Biochemist: The target is an EthD family reductase from Alteromonadales: MLRVAVMYPNTIDADFDFDYFQYDHLPLVKKAYQAHGLVNLEFDIAVSTTGDNKAPYLAIAYLSFKDMAAFMAAMKAEGKMVNADVKNYTSIKPTIQISKSATC

The starting nanobody, numbered sequentially, is: DVQLVESGGGLVQAGGSLGLSCAASGTISNIIFRGWYRQAPGKQREMVATSLGYGYLYYADSAKGRFTISRDNAKNTVYLQMNSLKPEDTAVYYCNYARLVGVFELEDYWGQGTQVTVSS

Here is the predicted structure of the unmutated complex.
């Protein structure tokens, strides 16, 4: 499966509405992408990191897609609508990593 | 703004080979997909092969084992080497660059297409 991590950097002046993210944005994303091969949607809210620094990310969303074709189709079909909703919970520009997911 | 120009199409006999190239001109940031689509008469446009980032390659099942996508970064050019061609590969082949806008929005750039005809 293809995993997409959307990571919101923990910057000094970061604005992030965690309630909107969890209860409004992510359900919208799930509904939008479920017809396009979305297999799983999870998220993390930062607790801490090791050492004396702040956690590097406030929140991380994980989207798992069946394959690359499904991911591209989802982005092309619904990505504009999903992207337009981001301003309702944050002005942070996320870092995005695309990976092959595996289990051990 | 990105302009895409395909070349290398033509007529070839079944079992033959063709190499397609797509030269990109102009400057734009955040191109995350570079690849090839095709459209046969009376059919919808379909993905053939695409490259994500620096080296993750994806091939449609119809292309696996016969087609190879590659890239020349110095020339800002993407290639499709097509081997063991079949009449069902007859189509207009389009170069596609997809730019990431914000979170998960793709903005497509398309070439004008190049005709590939495979005779039996």
């Amino acid at each position: 499966m293809l995993r997409v991590a959307v990571m919101y950097p923990n910057t000094i002046d970061a604005d992030f509405d965690f309630d909107y993210f969890q209860y409004d944005h992510l359900p919208l994303v799930k509904k939008a992408y479920q017809a396009h091969g979305l297999v799983n949607l999870e998220f993390d809210i930062a607790v801490s990191t090791t050492g004396d620094n702040k956690a590097p990310y406030l929140a991380i969303a994980y989207l798992s897609f069946k394959d690359m074709a499904a991911f591209m189709a989802a982005m092309k079909a619904e990505g504009k609508m999903v992207n337009a909703d981001v301003k309702n919970y944050t002005s942070i520009k996320p870092t995005i990593q695309i990976s092959k997911s595996a289990t051990c | 703004d990105v302009q895409l120009v395909e070349s290398g199409g033509g007529l070839v006999q079944a079992g033959g080979s063709l190499g397609l190239s797509c030269a990109a001109s102009g400057t734009i940031s955040n191109i995350i997909f570079r690849g090839w689509y095709r459209q046969a008469p009376g059919k919808q446009r379909e993905m053939v092969a695409t490259s994500l980032g620096y080296g993750y390659l994806y091939y449609a099942d119809s292309a696996k084992g016969r087609f190879t996508i590659s890239r020349d970064n110095a020339k800002n050019t993407v290639y499709l080497q097509m081997n063991s061609l079949k009449p069902e590969d007859t189509a207009v082949y389009y170069c596609n660059y997809a730019r990431l806008v914000g979170v998960f929005e793709l903005e497509d750039y398309w070439g004008q297409g190049t005709q590939v005809t495979v005779s039996s």

Structural biologist: Every structure here, and every gain, loss or tie in binding, is a computed estimate rather than a measurement.

Biochemist: What happens with the nanobody's valine 101 to isoleucine and glycine 102 to arginine?

Structural biologist: The mutant is predicted to bind worse, so the parent stays. Both CDR3 residues originally graze the target's Asn83. Arg102 now rests against it and Ile101 loses touch, while the binder's Val103 and Glu105 lose their hydrogen bonds to it. The added bulk may unsettle the loop.

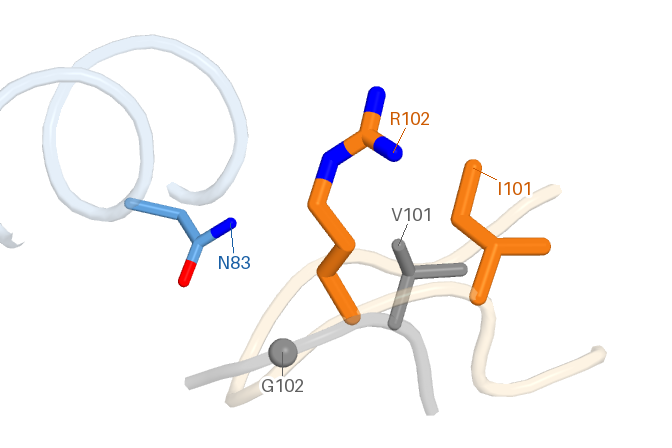
Glycine 102 to arginine and valine 101 to isoleucine near the target's Asn83, with old side chains gray, new ones orange and target residues blue. The close-ups each come from a single predicted structure, whose polar contacts are dashed; some don't hold up in repeat predictions, and the text doesn't count them.

Biochemist: And threonine 50 to isoleucine with aspartate 108 to leucine?

Structural biologist: Predicted affinity is lower. In CDR2, Ile50 meets the target's Met72 just as threonine does. In CDR3, Leu108 touches the target's Lys76 but cannot keep aspartate's salt bridge, a plausible cost.

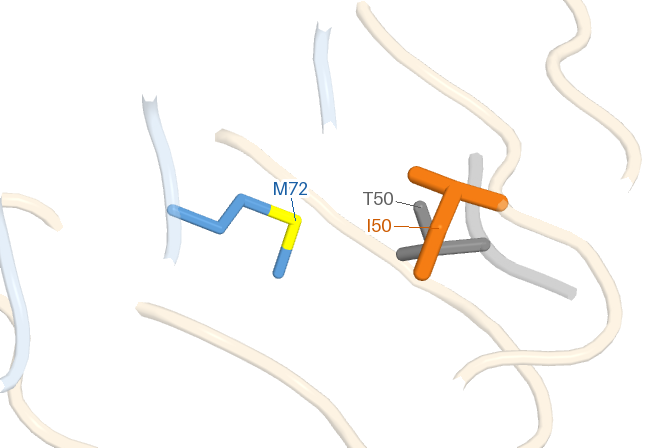
Threonine 50 to isoleucine beside the target's Met72.

Biochemist: What about asparagine 96 to aspartate and glycine 102 to leucine?

Structural biologist: They are predicted to impair binding. Asp96 turns a glancing contact with the target's Lys76 into a salt bridge, and Leu102 leans on the target's Asn83. But the binder's Phe104 leaves the target's Phe71, so loop rearrangement may outweigh the new charge pair.

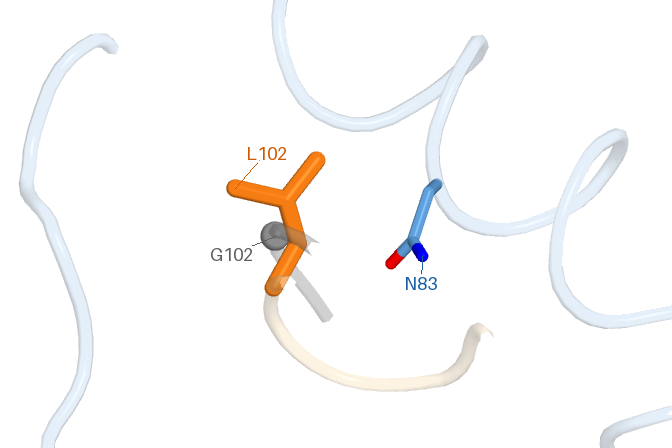
Glycine 102 to leucine beside the target's Asn83.

Biochemist: In CDR2, how do leucine 52 to phenylalanine and tyrosine 58 to lysine fare?

Structural biologist: This mutant is predicted to bind worse. Phe52 keeps leucine's contacts with the target's Met68 and Ile98 and adds Leu2 and Phe71. Lys58, however, gives up tyrosine's hold on the target's Met68 and Ala69, a nonpolar surface that probably suits a ring better than a charge.

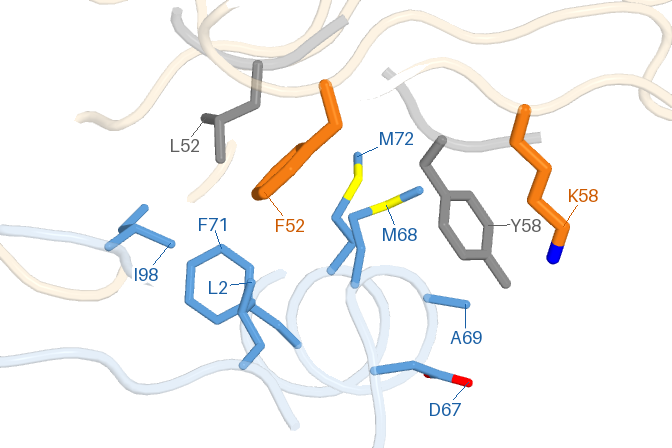
Leucine 52 to phenylalanine and tyrosine 58 to lysine, with target residues including Met68, Ala69, Phe71 and Ile98.

Biochemist: Suppose we take glycine 102 to threonine and glutamate 105 to glutamine?

Structural biologist: Predicted affinity falls. Thr102 gains a hydrogen bond to the target's Asn83, but the binder's Val103 loses one, as does position 105, where glutamine lies against the target's Gly79 and Lys80. Three different replacements of Gly102 have now accompanied a loss, hinting that the loop needs glycine's flexibility, though none is tested alone.

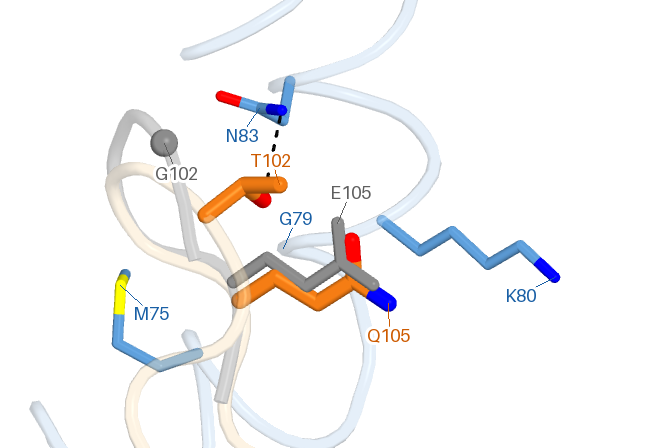
Glutamate 105 to glutamine and glycine 102 to threonine near the target's Gly79, Lys80 and Asn83.

Biochemist: What of phenylalanine 33 to isoleucine with leucine 52 to phenylalanine?

Structural biologist: Predicted binding is about the same, and the parent is kept. In CDR1, Phe33 covers the target's Met68, Phe71 and Met72, whereas isoleucine reaches only Met72. Phe52 spreads onto the target's Met72 and Met75, perhaps making up for the missing ring.

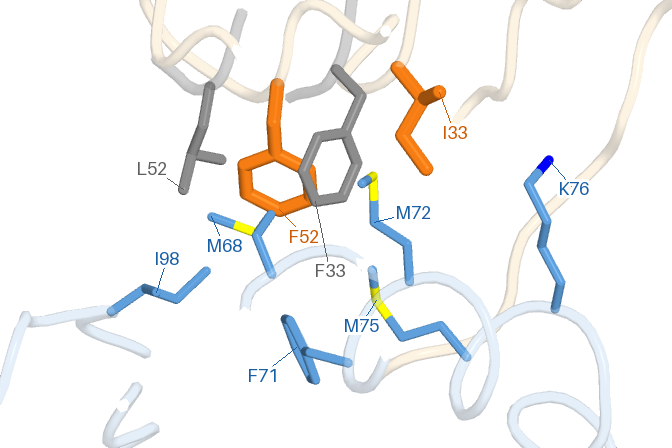
Leucine 52 to phenylalanine and phenylalanine 33 to isoleucine, with the target's Met68, Phe71, Met72, Met75 and Ile98.

Biochemist: And phenylalanine 33 to glycine with tyrosine 56 to phenylalanine?

Structural biologist: The pair is predicted to impair binding. Glycine drops all of Phe33's contacts, and Phe56 in CDR2 keeps the target's Lys100 but loses Met68. This time no new ring fills in, which likely leaves the hydrophobic patch poorly covered.

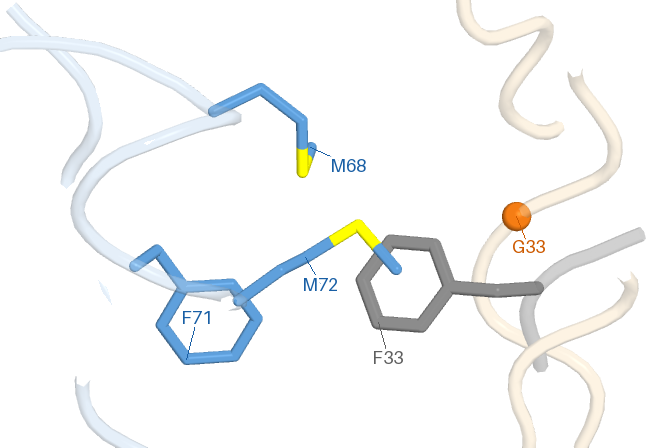
Phenylalanine 33 to glycine beside the target's Met68, Phe71 and Met72.

Biochemist: How about phenylalanine 104 to serine and leucine 106 to serine?

Structural biologist: Predicted affinity is essentially unchanged, so neither carries forward. Phe104 sits among the target's Val4, Val6, Leu63, Phe71 and Met75. Serine keeps only Met75 of these but hydrogen-bonds to the backbone of the target's Gly79 and Asn83, while Ser106 retains leucine's contacts with the target's Met75 and Lys76. Polar bonds may offset the lost burial.

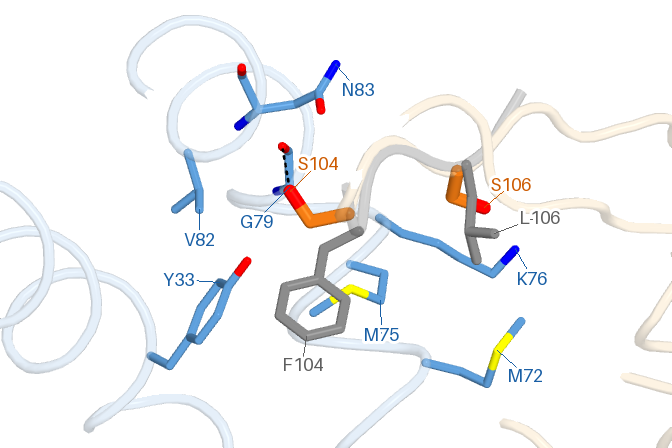
Phenylalanine 104 to serine and leucine 106 to serine near the target's Met75, Lys76, Gly79 and Asn83.

Biochemist: What do threonine 50 to methionine and tyrosine 56 to glutamine do?

Structural biologist: The mutant is predicted to bind far worse. Met50 adds the target's Met68 to its Met72 contact, but Gln56 holds neither Met68 nor Lys100, both of which tyrosine touches. Losing that ring may hurt, and the longer methionine could crowd its neighbors.

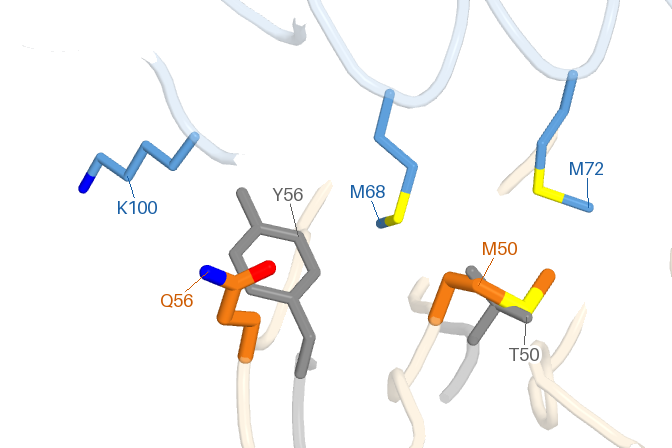
Threonine 50 to methionine and tyrosine 56 to glutamine, with the target's Met68, Met72 and Lys100.

Biochemist: And phenylalanine 33 to lysine with valine 101 to isoleucine?

Structural biologist: Predicted affinity is much lower. Ile101 gains a backbone hydrogen bond to the target's Asn83, but Lys33 keeps only the target's Met72, losing Met68 and Phe71. Isoleucine at 33 has that same lone contact in a neutral mutant, so lysine's charge, or the absence of Phe52, may be the difference.

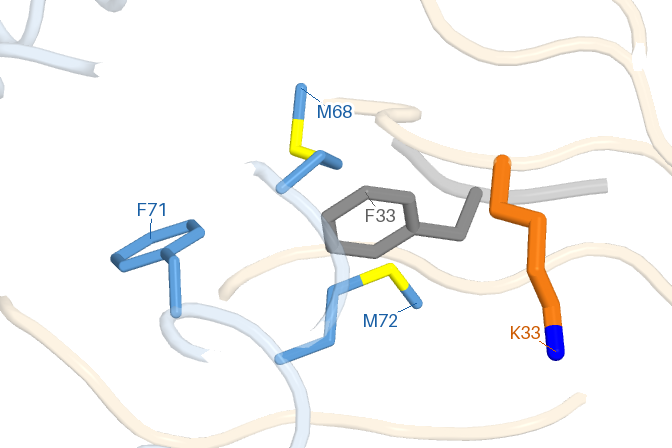
Phenylalanine 33 to lysine beside the target's Met68, Phe71 and Met72.

Biochemist: What about isoleucine 28 to serine and glutamate 105 to histidine?

Structural biologist: They are predicted to improve binding, and this mutant becomes the parent. Position 28, in CDR1, makes no lasting contact either way. His105 gives up glutamate's hydrogen bond to the target's Asn83 and lies on Gly79 and Lys80. The binder's Phe104 gains a backbone bond to Asn83, and its Asn96 bonds to the target's Lys76. Glutamine at 105 has the same partners in a losing mutant, so those contacts alone don't explain the gain.

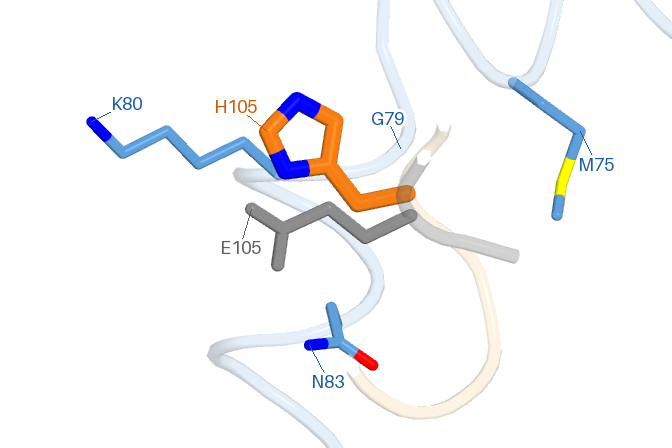
Glutamate 105 to histidine near the target's Met75, Gly79, Lys80 and Asn83.

Biochemist: How do tyrosine 54 to glycine and phenylalanine 104 to tyrosine compare with that parent?

Structural biologist: Predicted affinity is higher, and both replacements carry forward. Position 54, in CDR2, stays off the target. Tyr104 leaves the target's Val6 and Met75, keeps Val82, Asn83 and Val86, and adds His25, Val29, Tyr33 and Gly79. It also hydrogen-bonds to His25 and, through its backbone, to Tyr33. A ring with a polar tip seems to suit this partly polar pocket, although Gly54 may contribute.

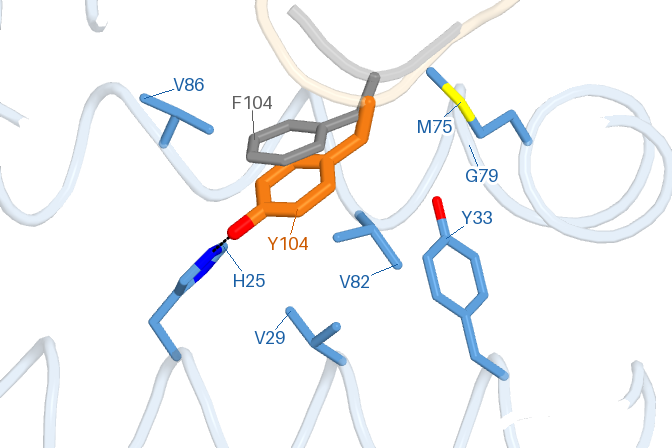
Phenylalanine 104 to tyrosine among target residues including His25, Val29, Tyr33, Val82 and Val86.

Biochemist: And isoleucine 32 to asparagine with leucine 57 to alanine?

Structural biologist: This mutant is predicted to bind better and takes over as parent. Neither position, in CDR1 and CDR2 respectively, holds the target before or after, and the binder's Phe33 even loses the target's Met68. The contacts don't account for the improvement.

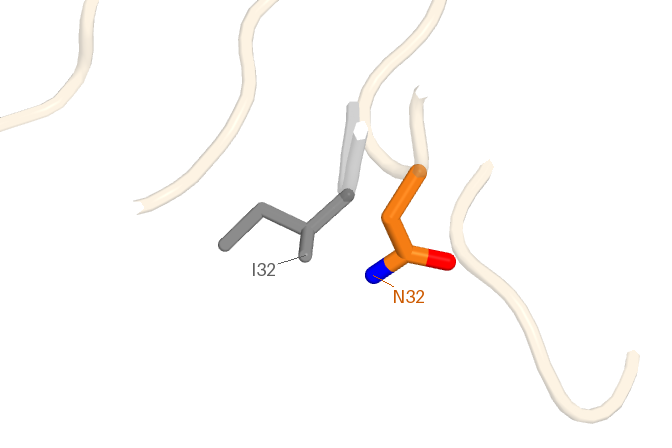
Isoleucine 32 to asparagine, with no target residue close enough to be drawn.

Biochemist: What follows from valine 103 to proline and tyrosine 104 to phenylalanine?

Structural biologist: They are predicted to impair binding. Pro103 keeps valine's contacts with the target's Val86 and Pro94, but loses the backbone bond to Asn83; proline has no amide hydrogen to donate. Phe104 still touches the target's His25 but lacks the hydroxyl to bond with it. Either loss could matter.

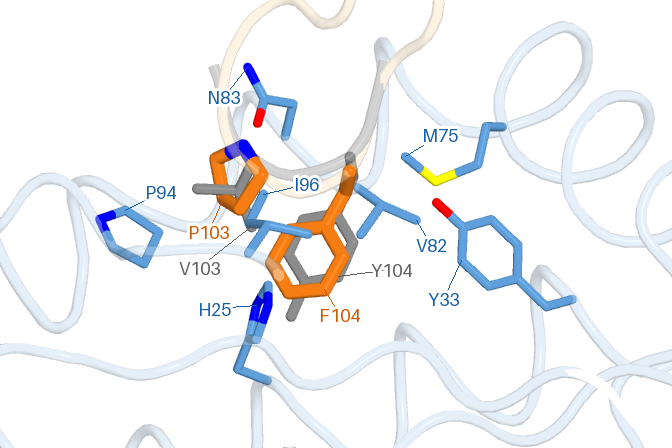
Tyrosine 104 to phenylalanine and valine 103 to proline, with target residues including His25, Asn83 and Pro94.

Biochemist: And tyrosine 58 to phenylalanine with alanine 98 to glycine?

Structural biologist: Predicted affinity drops. Phe58 stays on the target's Met68 but trades Asp67 for Leu2, while Gly98 in CDR3 loses alanine's faint touch on the target's Met72 and Lys76. The binder's Phe33, Met47 and Leu52 each shed a contact too, suggesting a looser fit across the patch.

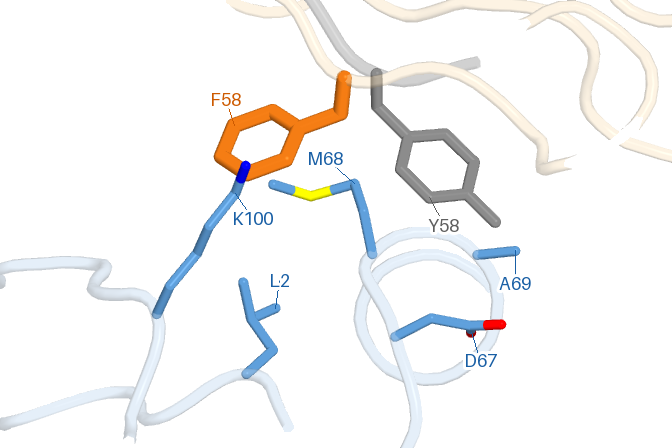
Tyrosine 58 to phenylalanine near the target's Leu2, Asp67 and Met68.

Biochemist: What about tyrosine 58 to arginine and valine 103 to glutamine?

Structural biologist: The mutant is predicted to bind far worse. The parent's Tyr58 rests on the target's Asp67 and Met68, and its Val103 on Val86 and Pro94. Long polar side chains may suit neither spot, but the mutant cannot be placed reliably, so its contacts are unknown.

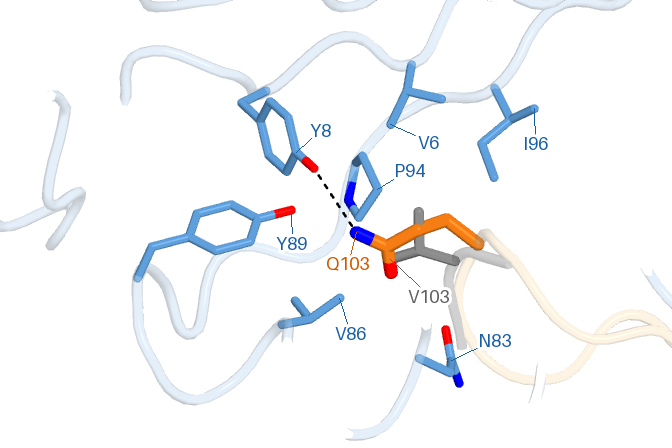
Valine 103 to glutamine, with target residues including Asn83, Val86 and Pro94.

Biochemist: How do valine 101 to threonine and valine 103 to tryptophan fare?

Structural biologist: Predicted affinity is sharply lower. Both keep their backbone bonds to the target's Asn83, and Trp103 reaches beyond Val86 and Pro94 to Ile92 and Lys93. Yet the binder's Phe33, Tyr56 and Tyr58 lose the target's Phe71, Met68 and Asp67, respectively. The large ring may lever the nanobody away from that patch.

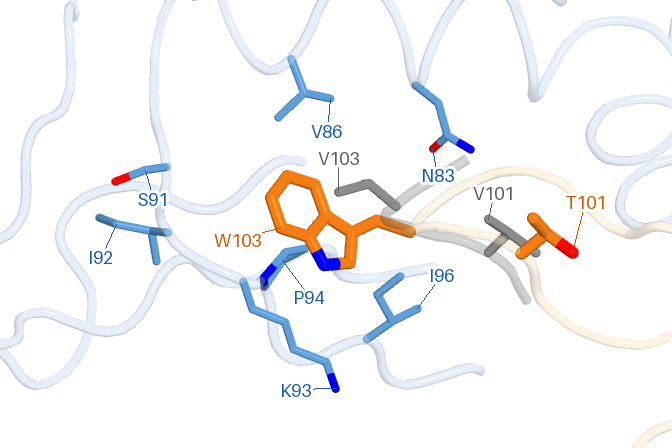
Valine 103 to tryptophan and valine 101 to threonine near the target's Asn83, Val86, Ile92, Lys93 and Pro94.

Biochemist: And histidine 105 to leucine with aspartate 108 to asparagine?

Structural biologist: They are predicted to impair binding severely. Leu105 keeps the target's Lys80 and Asn83 but loses Gly79. Uncharged Asn108 forfeits the salt bridge to the target's Lys76, and the hydrogen bonds to that lysine from the binder's Tyr37 and Asn96 vanish too. Losing this network is a likely cause.

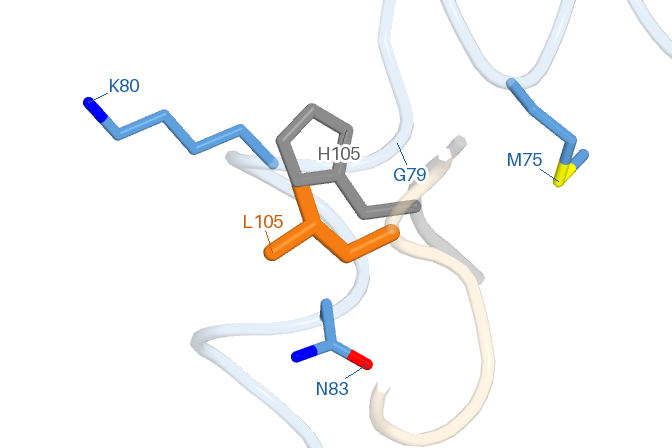
Histidine 105 to leucine near the target's Met75, Gly79, Lys80 and Asn83.

Biochemist: Which design comes out best overall?

Structural biologist: The current parent, which carries Ser28, Asn32, Gly54, Ala57, Tyr104 and His105. It has a confidently modelled interface and is predicted to bind far better than the starting nanobody: DVQLVESGGGLVQAGGSLGLSCAASGTSSNINFRGWYRQAPGKQREMVATSLGGGYAYYADSAKGRFTISRDNAKNTVYLQMNSLKPEDTAVYYCNYARLVGVYHLEDYWGQGTQVTVSS

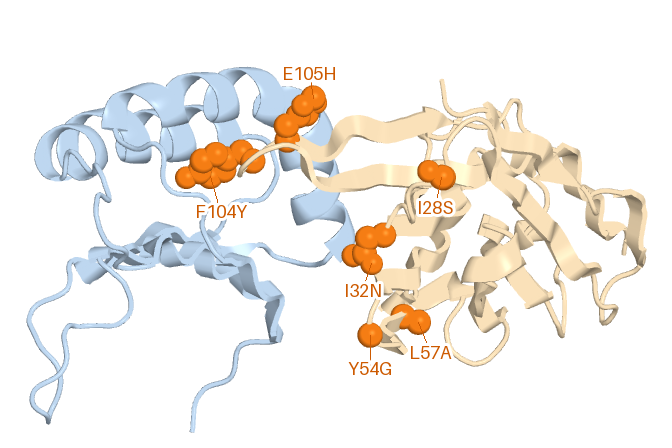
The whole final complex, with the target pale blue, the binder pale orange and side chains that differ from the start as orange spheres.

Biochemist: So what does this target want from a binder?

Structural biologist: The predictions favor hydrophobic cover for the target's Met68, Phe71 and Met72, supplied by the binder's Phe33, Met47 and Leu52, with tyrosines at 56 and 58 and threonine at 50. In CDR3 they favor a compact Val103 on the target's Val86 and Pro94, Tyr104 bonding to its His25, His105 along its Gly79 and Lys80, and backbone bonds to its Asn83. The target's Lys76 appears to want an acid at binder position 108, supported by Tyr37 and Asn96.

They disfavor positive charges at binder positions 33 and 58, losing the ring at 56, replacing Gly102 or Val103, and neutralizing Asp108. Because the replacements come in pairs, each of these single-position preferences remains an inference.